A binder for the bacterial small ribosomal subunit protein uS17 faces a mixed surface, where hydrophobic side chains lie among arginines and lysines on several strands and an N-terminal loop. It must cover the nonpolar groups without leaving nearby charges stranded away from water. The binder here is a nanobody, and all its structures and binding effects, however reasonable they look, are computed rather than measured.

Target sequence: MSERGFNRTIKGVVVSNKMDKTIVIRAERLVKHPVFHKYTRKHVKYMVHDEKNECKVGDTVIVMESRPLSRLKRWRMLRIVAKAE

Starting nanobody: EVQLVESGGGLVQTGDSLRLSCAASGSSSEFVIAAWFRQAPGKQRELVARVLIDGRTAYADFAKVRFTISRDTAKQTVYLQMSSLRPEDTAVYYCAVRLDLDPYWGQGTQVTVSS

This is the structural model for those sequences.
């Protein structure tokens, strides 16, 4: 659980930027299986606010958890760490 | 890997100013969030201020007028300028940063404001 005001961040790849000021990213989580003692990758999509419309599909971004901007949009774009090639 | 060292705390009188510094070492990555928290004896740790990599800031209500958070990205340093200090500002002040994903916390610096 994050401290109030020190929000969690995640890294993901932009998979959609069709909507105004909104991107969809795909992020990975590593989950250790308690029985098999192996990590598995799970992919999750998040709707992210991109105020400047600066992200393109394929960009790798860091986004911050925020108060909901809409029913499904709870993340904000912070920076592009790698642009699509 | 990353180490945060706070400095600038001390004993001051009501009405004084202090500037806290937090220097990050052990990584060349920029931090995407930097923040100051404080904890007074017997109270929960609370946000004072935070600044994002793009410069956006947020302040707790008690800090909005009297405190200013800033950062020097070239030196991996974050500051908290505190003005018009009051006895209720007495607390241990902690620096916290996120280097993209991982949070890091400093050891804390004591600020004591006497009447």
């Amino acid at each position: 659980m994050s401290e109030r005001g020190f929000n969690r961040t995640i890294k993901g790849v932009v998979v959609s930027n069709k909507m105004d000021k909104t991107i969809v990213i795909r992020a990975e989580r590593l989950v250790k299986h308690p029985v098999f003692h192996k990590y598995t990758r799970k992919h999750v999509k998040y709707m992210v606010h991109d105020e400047k419309n600066e992200c393109k599909v394929g960009d790798t971004v860091i986004v911050m958890e925020s108060r909901p901007l809409s029913r499904l949009k709870r993340w904000r774009m912070l920076r592009i760490v790698a642009k699509a090639e | 890997e990353v180490q945060l060292v706070e400095s600038g705390g001390g004993l001051v009188q009501t009405g004084d100013s202090l500037r806290l510094s937090c220097a990050a070492s052990g990584s060349s990555s920029e931090f995407v969030i930097a923040a100051w928290f404080r904890q007074a004896p017997g109270k929960q740790r609370e946000l004072v201020a935070r600044v994002l990599i793009d410069g956006r800031t947020a302040y707790a209500d008690f800090a909005k007028v009297r405190f200013t958070i800033s950062r020097d990205t070239a030196k991996q340093t974050v500051y908290l300028q505190m003005s018009s200090l009051r006895p209720e500002d007495t607390a241990v002040y902690y620096c916290a940063v996120r280097l993209d994903l991982d949070p890091y916390w400093g050891q804390g610096t004591q600020v004591t404001v006497s009447s």

Numbering is sequential along each chain, and residues belong to the nanobody unless marked as the target's. Each variant is built on, and compared with, the best design so far, called the incumbent.

## Variant 1: CDR1 and CDR2

S29R/F31P/A35G/R56S alters two CDR1 residues with no stable target contact, an alanine grazing target F6, and a CDR2 arginine near target R76. It is predicted to be beneficial and becomes the incumbent. S56 hydrogen-bonds to target R76, while R29 lies against target R79 despite their like charges. The backbones of E30 and L99 also bond to that arginine. Relieved repulsion and a reshaped CDR1 may both contribute, but their effects cannot be separated.

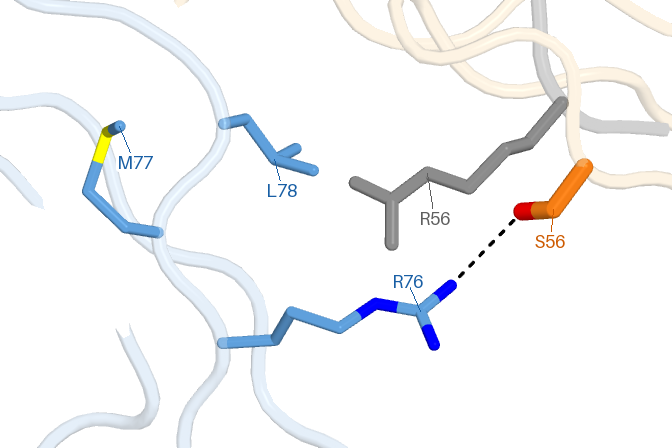
R56S beside target R76, M77 and L78, with the old side chain gray, the new one orange and target residues blue. Here and below, any dashes link polar atoms that lie close in one sampled model; the text counts only contacts that most of the models share.

## Variant 2: CDR2 and position 97

R50K/L52Q/I53L/V97Y replaces R50 and V97, both near target F6, along with L52, which contacts target M64 and R76, and I53, which contacts target L78. The variant comes out far behind in the prediction. K50 gains hydrogen bonds to target G5 and N7, but Q52 keeps only target M64 and L53 scarcely reaches target L78. The polar gains probably cannot repay the weakened hydrophobic cover.

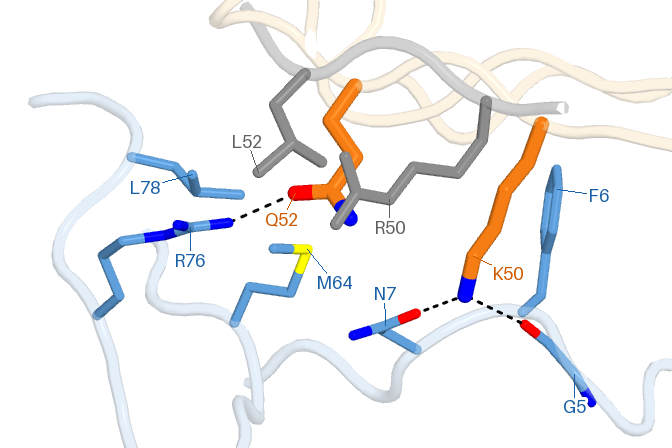
R50K/L52Q with target G5, F6, N7, M64, R76 and L78.

## Variant 3: Position 98

R98K changes a CDR3 arginine that touches target F6 and T9 and hydrogen-bonds to the backbone of target F6 and N7. The variant is more likely to bind, by the model, and is carried forward. Lysine keeps the contact with target F6 and the bond to target N7, and adds a bond to target T9. Its compact amine may fit here better than a broad guanidinium group.

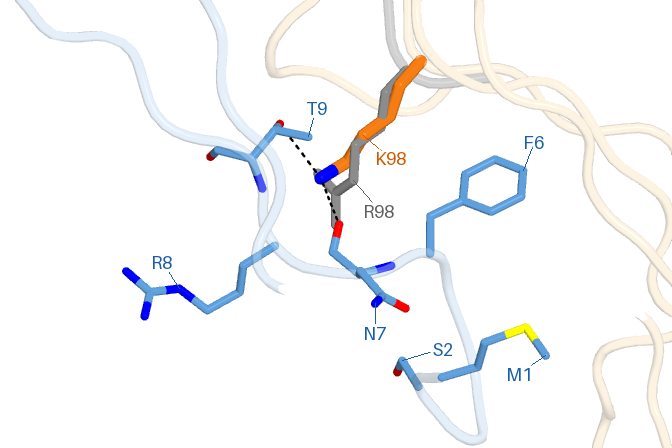
R98K with target M1, S2, F6, N7, R8 and T9.

## Variant 4: CDR2 and position 100

In D54Y/A58I/Y59P/D100E, the old CDR2 residues lie near target R76 or M1, while D100 in CDR3 forms a salt bridge with target R79. The predicted effect is strongly negative. The longer E100 pairs with target K11 instead, Y54 reaches target K52, E54 and L78, and positions 58 and 59 lose contact. The redirected salt bridge may be costly, as may a proline that constrains the CDR2 backbone.

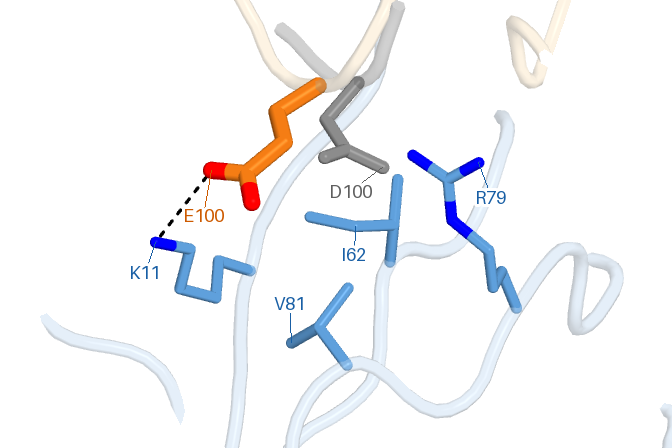
D100E with target K11, I62, R79 and V81.

## Variant 5: All three CDRs

E30Y/G35Q/Y59I/V97D replaces E30, whose backbone bonds to target R79, and three residues that only brush target F6 or M1. It is far inferior by the score, and the model cannot place it reliably. No new contacts can be read, although polar groups at 35 and 97 may be poorly suited to the neighborhood of an aromatic ring.

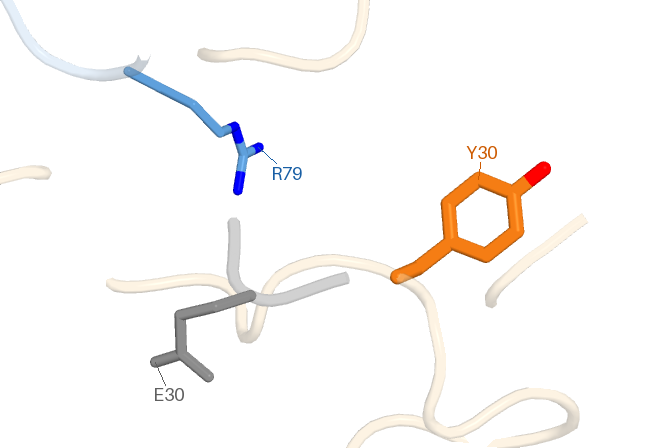
E30Y near target R79, with the variant superimposed on the incumbent's pose.

## Variant 6: Positions 30, 33, 52 and 99

E30K/I33W/L52W/L99E alters two residues whose backbones bond to target R79, and two that together cover target F6, M64, R76 and L78. The combination is predicted to be severely deleterious and yields no trustworthy complex. Two tryptophans may overfill space that suits aliphatic side chains, though the charge changes could also matter.

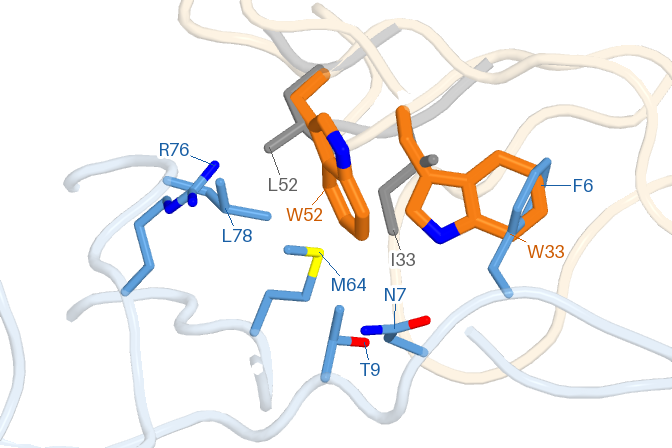
I33W/L52W overlaid on the incumbent's pose, with target F6, N7, T9, M64, R76 and L78.

## Variant 7: Position 30

E30L replaces the CDR1 glutamate that holds target R79 through its backbone. The change is predicted to be neutral, and the incumbent stays. Leucine makes the same bond, as expected of an interaction that needs no particular side chain.

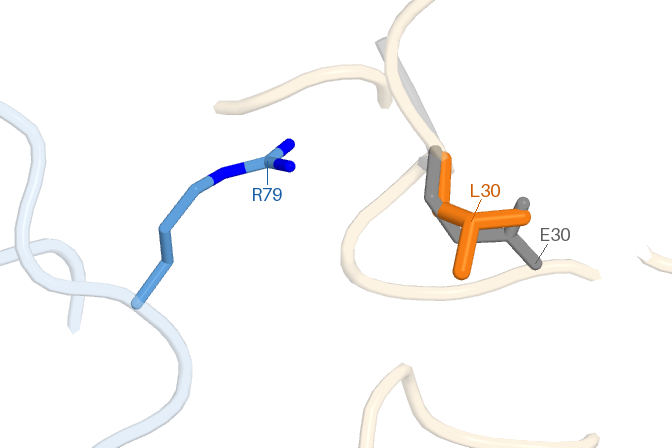
E30L beside target R79.

## Variant 8: Positions 30 and 103

E30L/P103D pairs that change with one at a CDR3 proline lacking any stable target contact. This variant comes out ahead in the prediction and becomes the incumbent. D103 merely grazes target F6, framework residues F37 and R45 engage target R4, and K98 loses its bond to target N7. Since E30L alone is neutral, the gain points to P103D, at least alongside L30. The contacts do not explain it, but a freer loop or added negative charge near a basic target might.

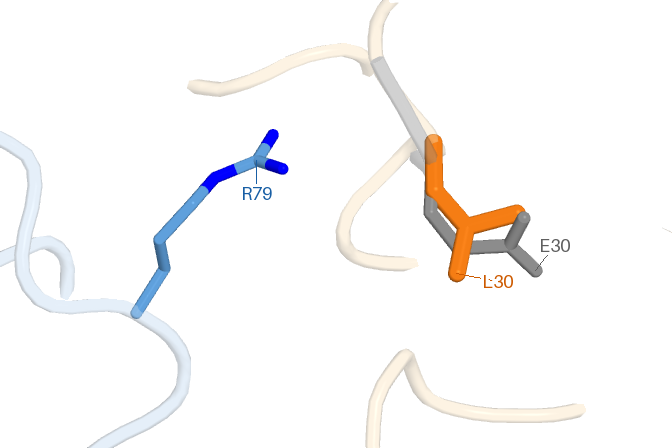
E30L, as modelled in this variant, beside target R79.

## Variant 9: Position 100

D100Y replaces the aspartate that pairs with target R79, touches target I62 and bonds to target T9 through its backbone. The variant is less likely to bind, by the model. Tyrosine keeps the backbone bond and spreads over target I62, R79 and V81, but the salt bridge disappears and L101 leaves target I62. Broader contact apparently does not make up for these losses.

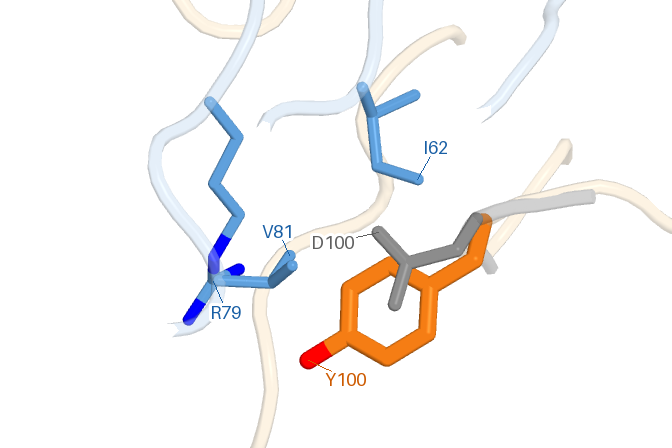
D100Y with target I62, R79 and V81.

## Variant 10: Positions 32 and 103

V32I/D103I changes a CDR1 valine lying against target L78 and R79, and the aspartate at the edge of target F6. The predicted effect is negative. I32 additionally reaches target I62 and I103 meets target F6, while I33 loses target M64 and the framework loosens around target R4. The added bulk may shift the binder, or the loss of D103 may itself be costly.

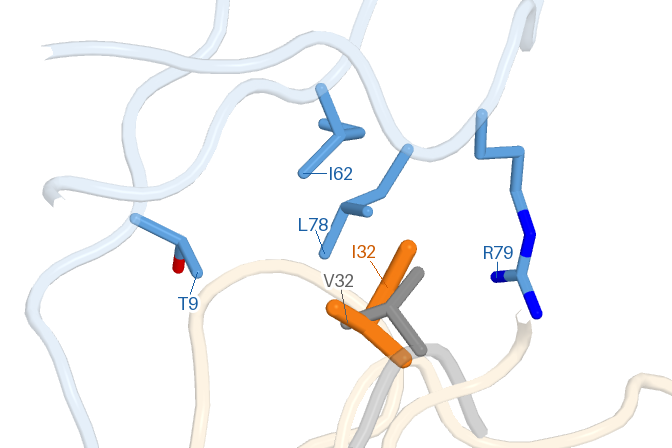
V32I with target T9, I62, L78 and R79.

## Variant 11: Positions 34 and 35

A34G/G35A moves a methyl group between two CDR1 neighbors, each in slight contact with target F6. The result is inferior by the score. A35 now rests against the ring, and G34 makes no lasting contact. Position 35 may prefer glycine, or the nanobody's fold may miss the methyl at 34.

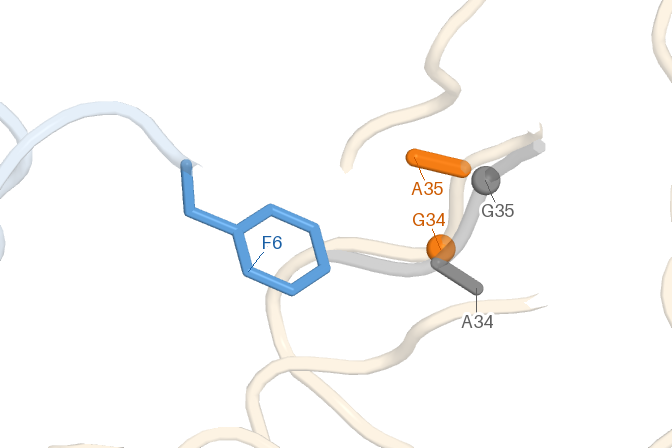
A34G/G35A beside target F6.

## Variant 12: Positions 30, 53, 98 and 100

L30F/I53T/K98Y/D100S replaces three residues that engage target R79, as well as the lysine against target F6 and T9. It falls far behind in the prediction, with no dependable placement. Removing the acid at 100 while reducing hydrophobic cover of target L78 is a plausible cause, though no change is isolated.

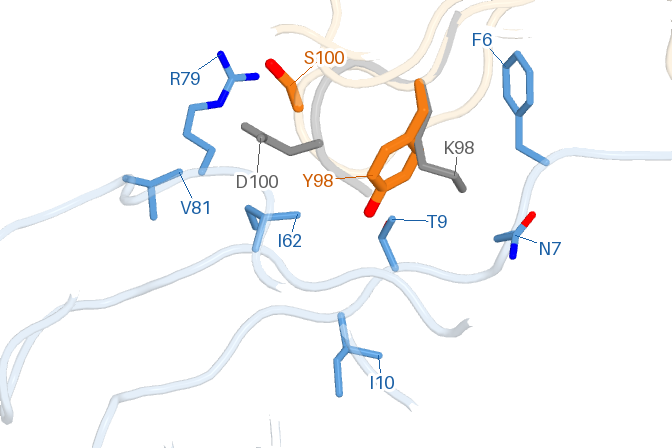
K98Y/D100S superimposed on the incumbent's pose, with target F6, N7, T9, I10, I62, R79 and V81.

## Variant 13: Positions 33 and 35

I33E/G35L alters the CDR1 isoleucine spanning target F6 and M64, and the glycine beside that ring. It is predicted to be strongly deleterious. E33 hydrogen-bonds to target N7 but leaves target F6, which L35 now contacts, and F37 and Q44 lose target R4. A carboxylate in nonpolar surroundings and crowding at 35 are both possible penalties.

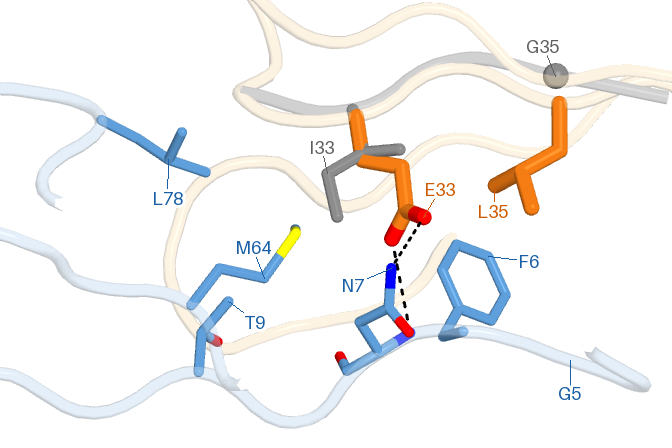
I33E/G35L with target G5, F6, N7, T9, M64 and L78.

## Variant 14: Positions 32 and 98

V32D/K98N replaces the valine against target L78 and R79 and the lysine against target F6 and T9. The predicted effect is negligible, so the incumbent stands. D32 forms a salt bridge with target R79, but L30 and L99 lose their backbone bonds to it, and N98 retains only target F6. The gains and losses may roughly cancel.

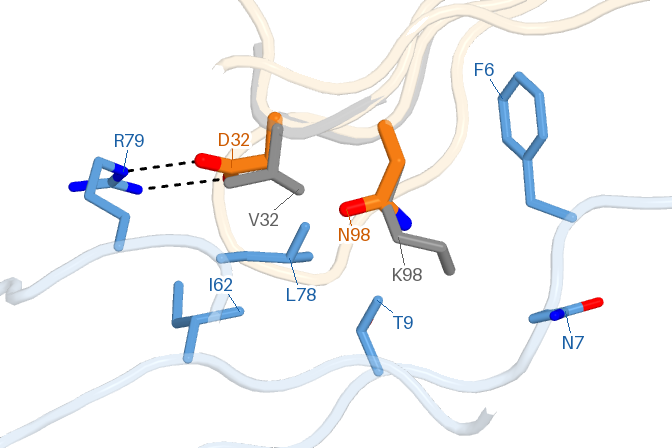
V32D/K98N with target F6, N7, T9, I62, L78 and R79.

## Variant 15: Positions 30 and 56

L30E/S56R restores two starting residues, replacing a leucine backbone-bonded to target R79 and a serine that now only skims target R76. The pair is predicted to be neutral and is not kept. E30 preserves the bond, while R56 lies against target R76 and D54 loses its salt bridge there. This tolerance suggests that R56S alone does not account for the gain in variant 1.

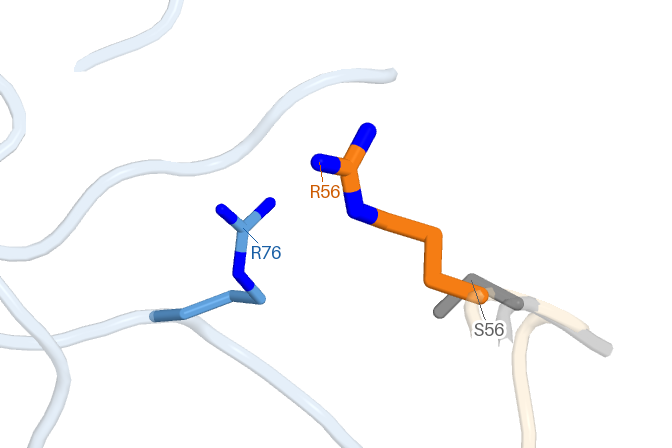
S56R beside target R76.

## Variant 16: Positions 29, 30, 56 and 96

R29S/L30Y/S56T/A96F changes two CDR1 residues by target R79, the serine near target R76, and a CDR3 alanine against target F6. The variant is much less likely to bind, by the model. F96 still contacts target F6, but F37, Q44 and R45 all lose target R4. The large ring may push the target's loop away from the framework, although the other changes could contribute.

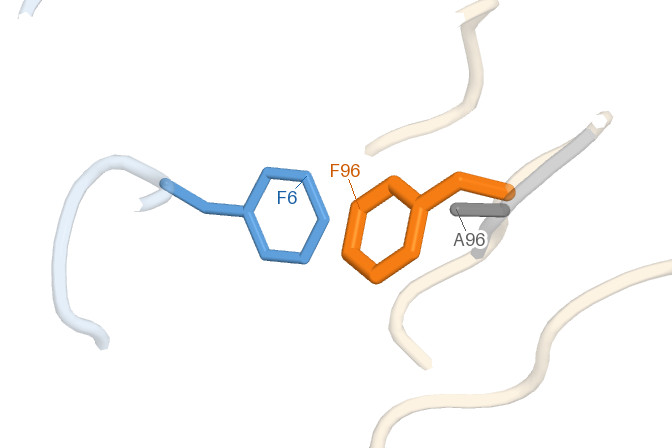
A96F beside target F6.

## Variant 17: Positions 35 and 101

G35S/L101G replaces the glycine near target F6 and a CDR3 leucine covering target T9, I10, K11 and I62. The predicted effect is large and negative. S35 still only brushes the ring, G101 keeps just a trace of contact with target I62, and the backbone bonds from L99 and D100 vanish. The leucine probably helps seat CDR3 along the target strand.

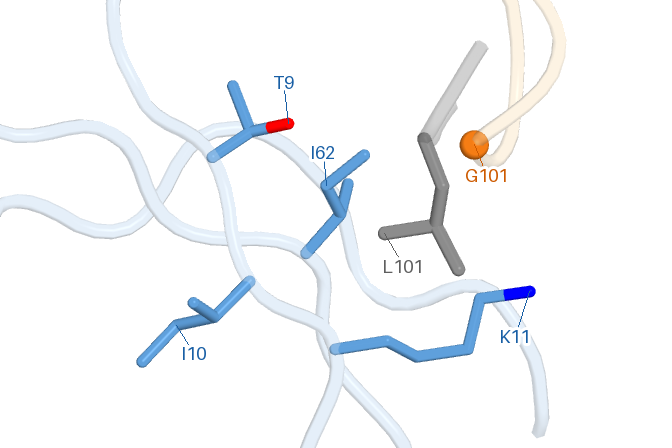
L101G with target T9, I10, K11 and I62.

## Variant 18: Positions 52 and 56

L52I/S56A alters the CDR2 leucine on target M64 and the serine near target R76. It comes out level in the prediction and is not adopted. I52 reaches target R76 and L78 as well as M64, and A56 remains peripheral. Either aliphatic isomer seems adequate at 52.

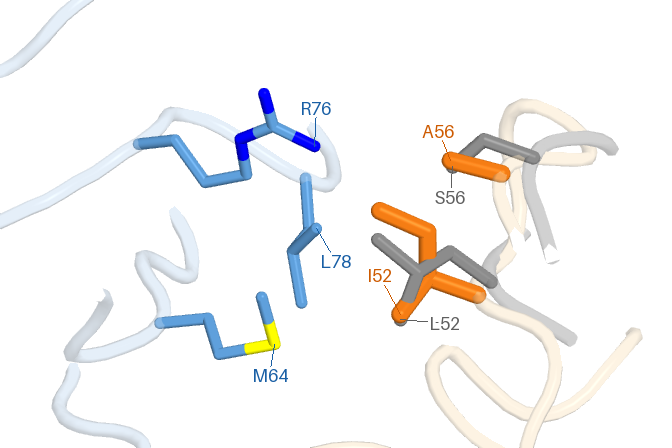
L52I/S56A with target M64, R76 and L78.

## What the target asks of a binder

The best design is variant 8, which carries S29R/E30L/F31P/A35G/R56S/R98K/P103D. It is far superior to the starting nanobody by the score, and its interface is modelled with confidence.

Final nanobody: EVQLVESGGGLVQTGDSLRLSCAASGSSRLPVIAGWFRQAPGKQRELVARVLIDGSTAYADFAKVRFTISRDTAKQTVYLQMSSLRPEDTAVYYCAVKLDLDDYWGQGTQVTVSS

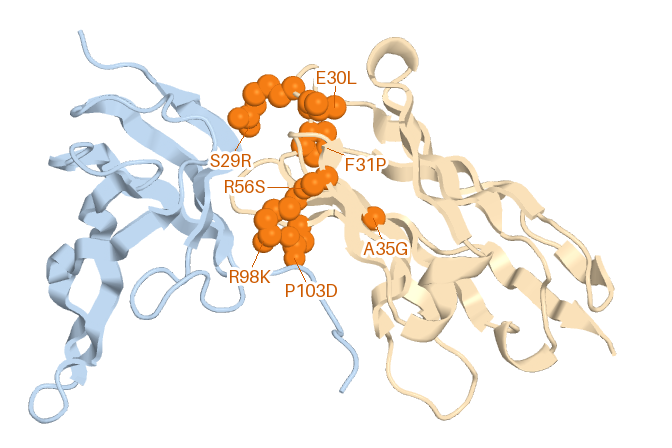
The final complex, with the target pale blue, the binder pale orange and side chains that differ from the start as orange spheres.

The predictions favor moderately sized aliphatic residues at 33, 52 and 53 over target F6, M64 and L78, and leucine at 101 along target T9 to K11. Around target F6 they favor glycine at 35 and alanine at 96, with framework residues F37, Q44 and R45 holding target R4. Much of this evidence comes from combined changes, so the individual preferences are tentative.

Among polar residues, the model prefers aspartate at 100, paired with target R79, lysine over arginine at 98, and aspartate over proline at 103. Backbone bonds from 30 and 99 to target R79 complete the interface, while the side chains at 30 and 56 have some latitude. The predictions argue against crowding target F6, placing polar or very large groups on the hydrophobic patch, stripping the side chain from 101, or trading the salt bridge at 100 for more contact area.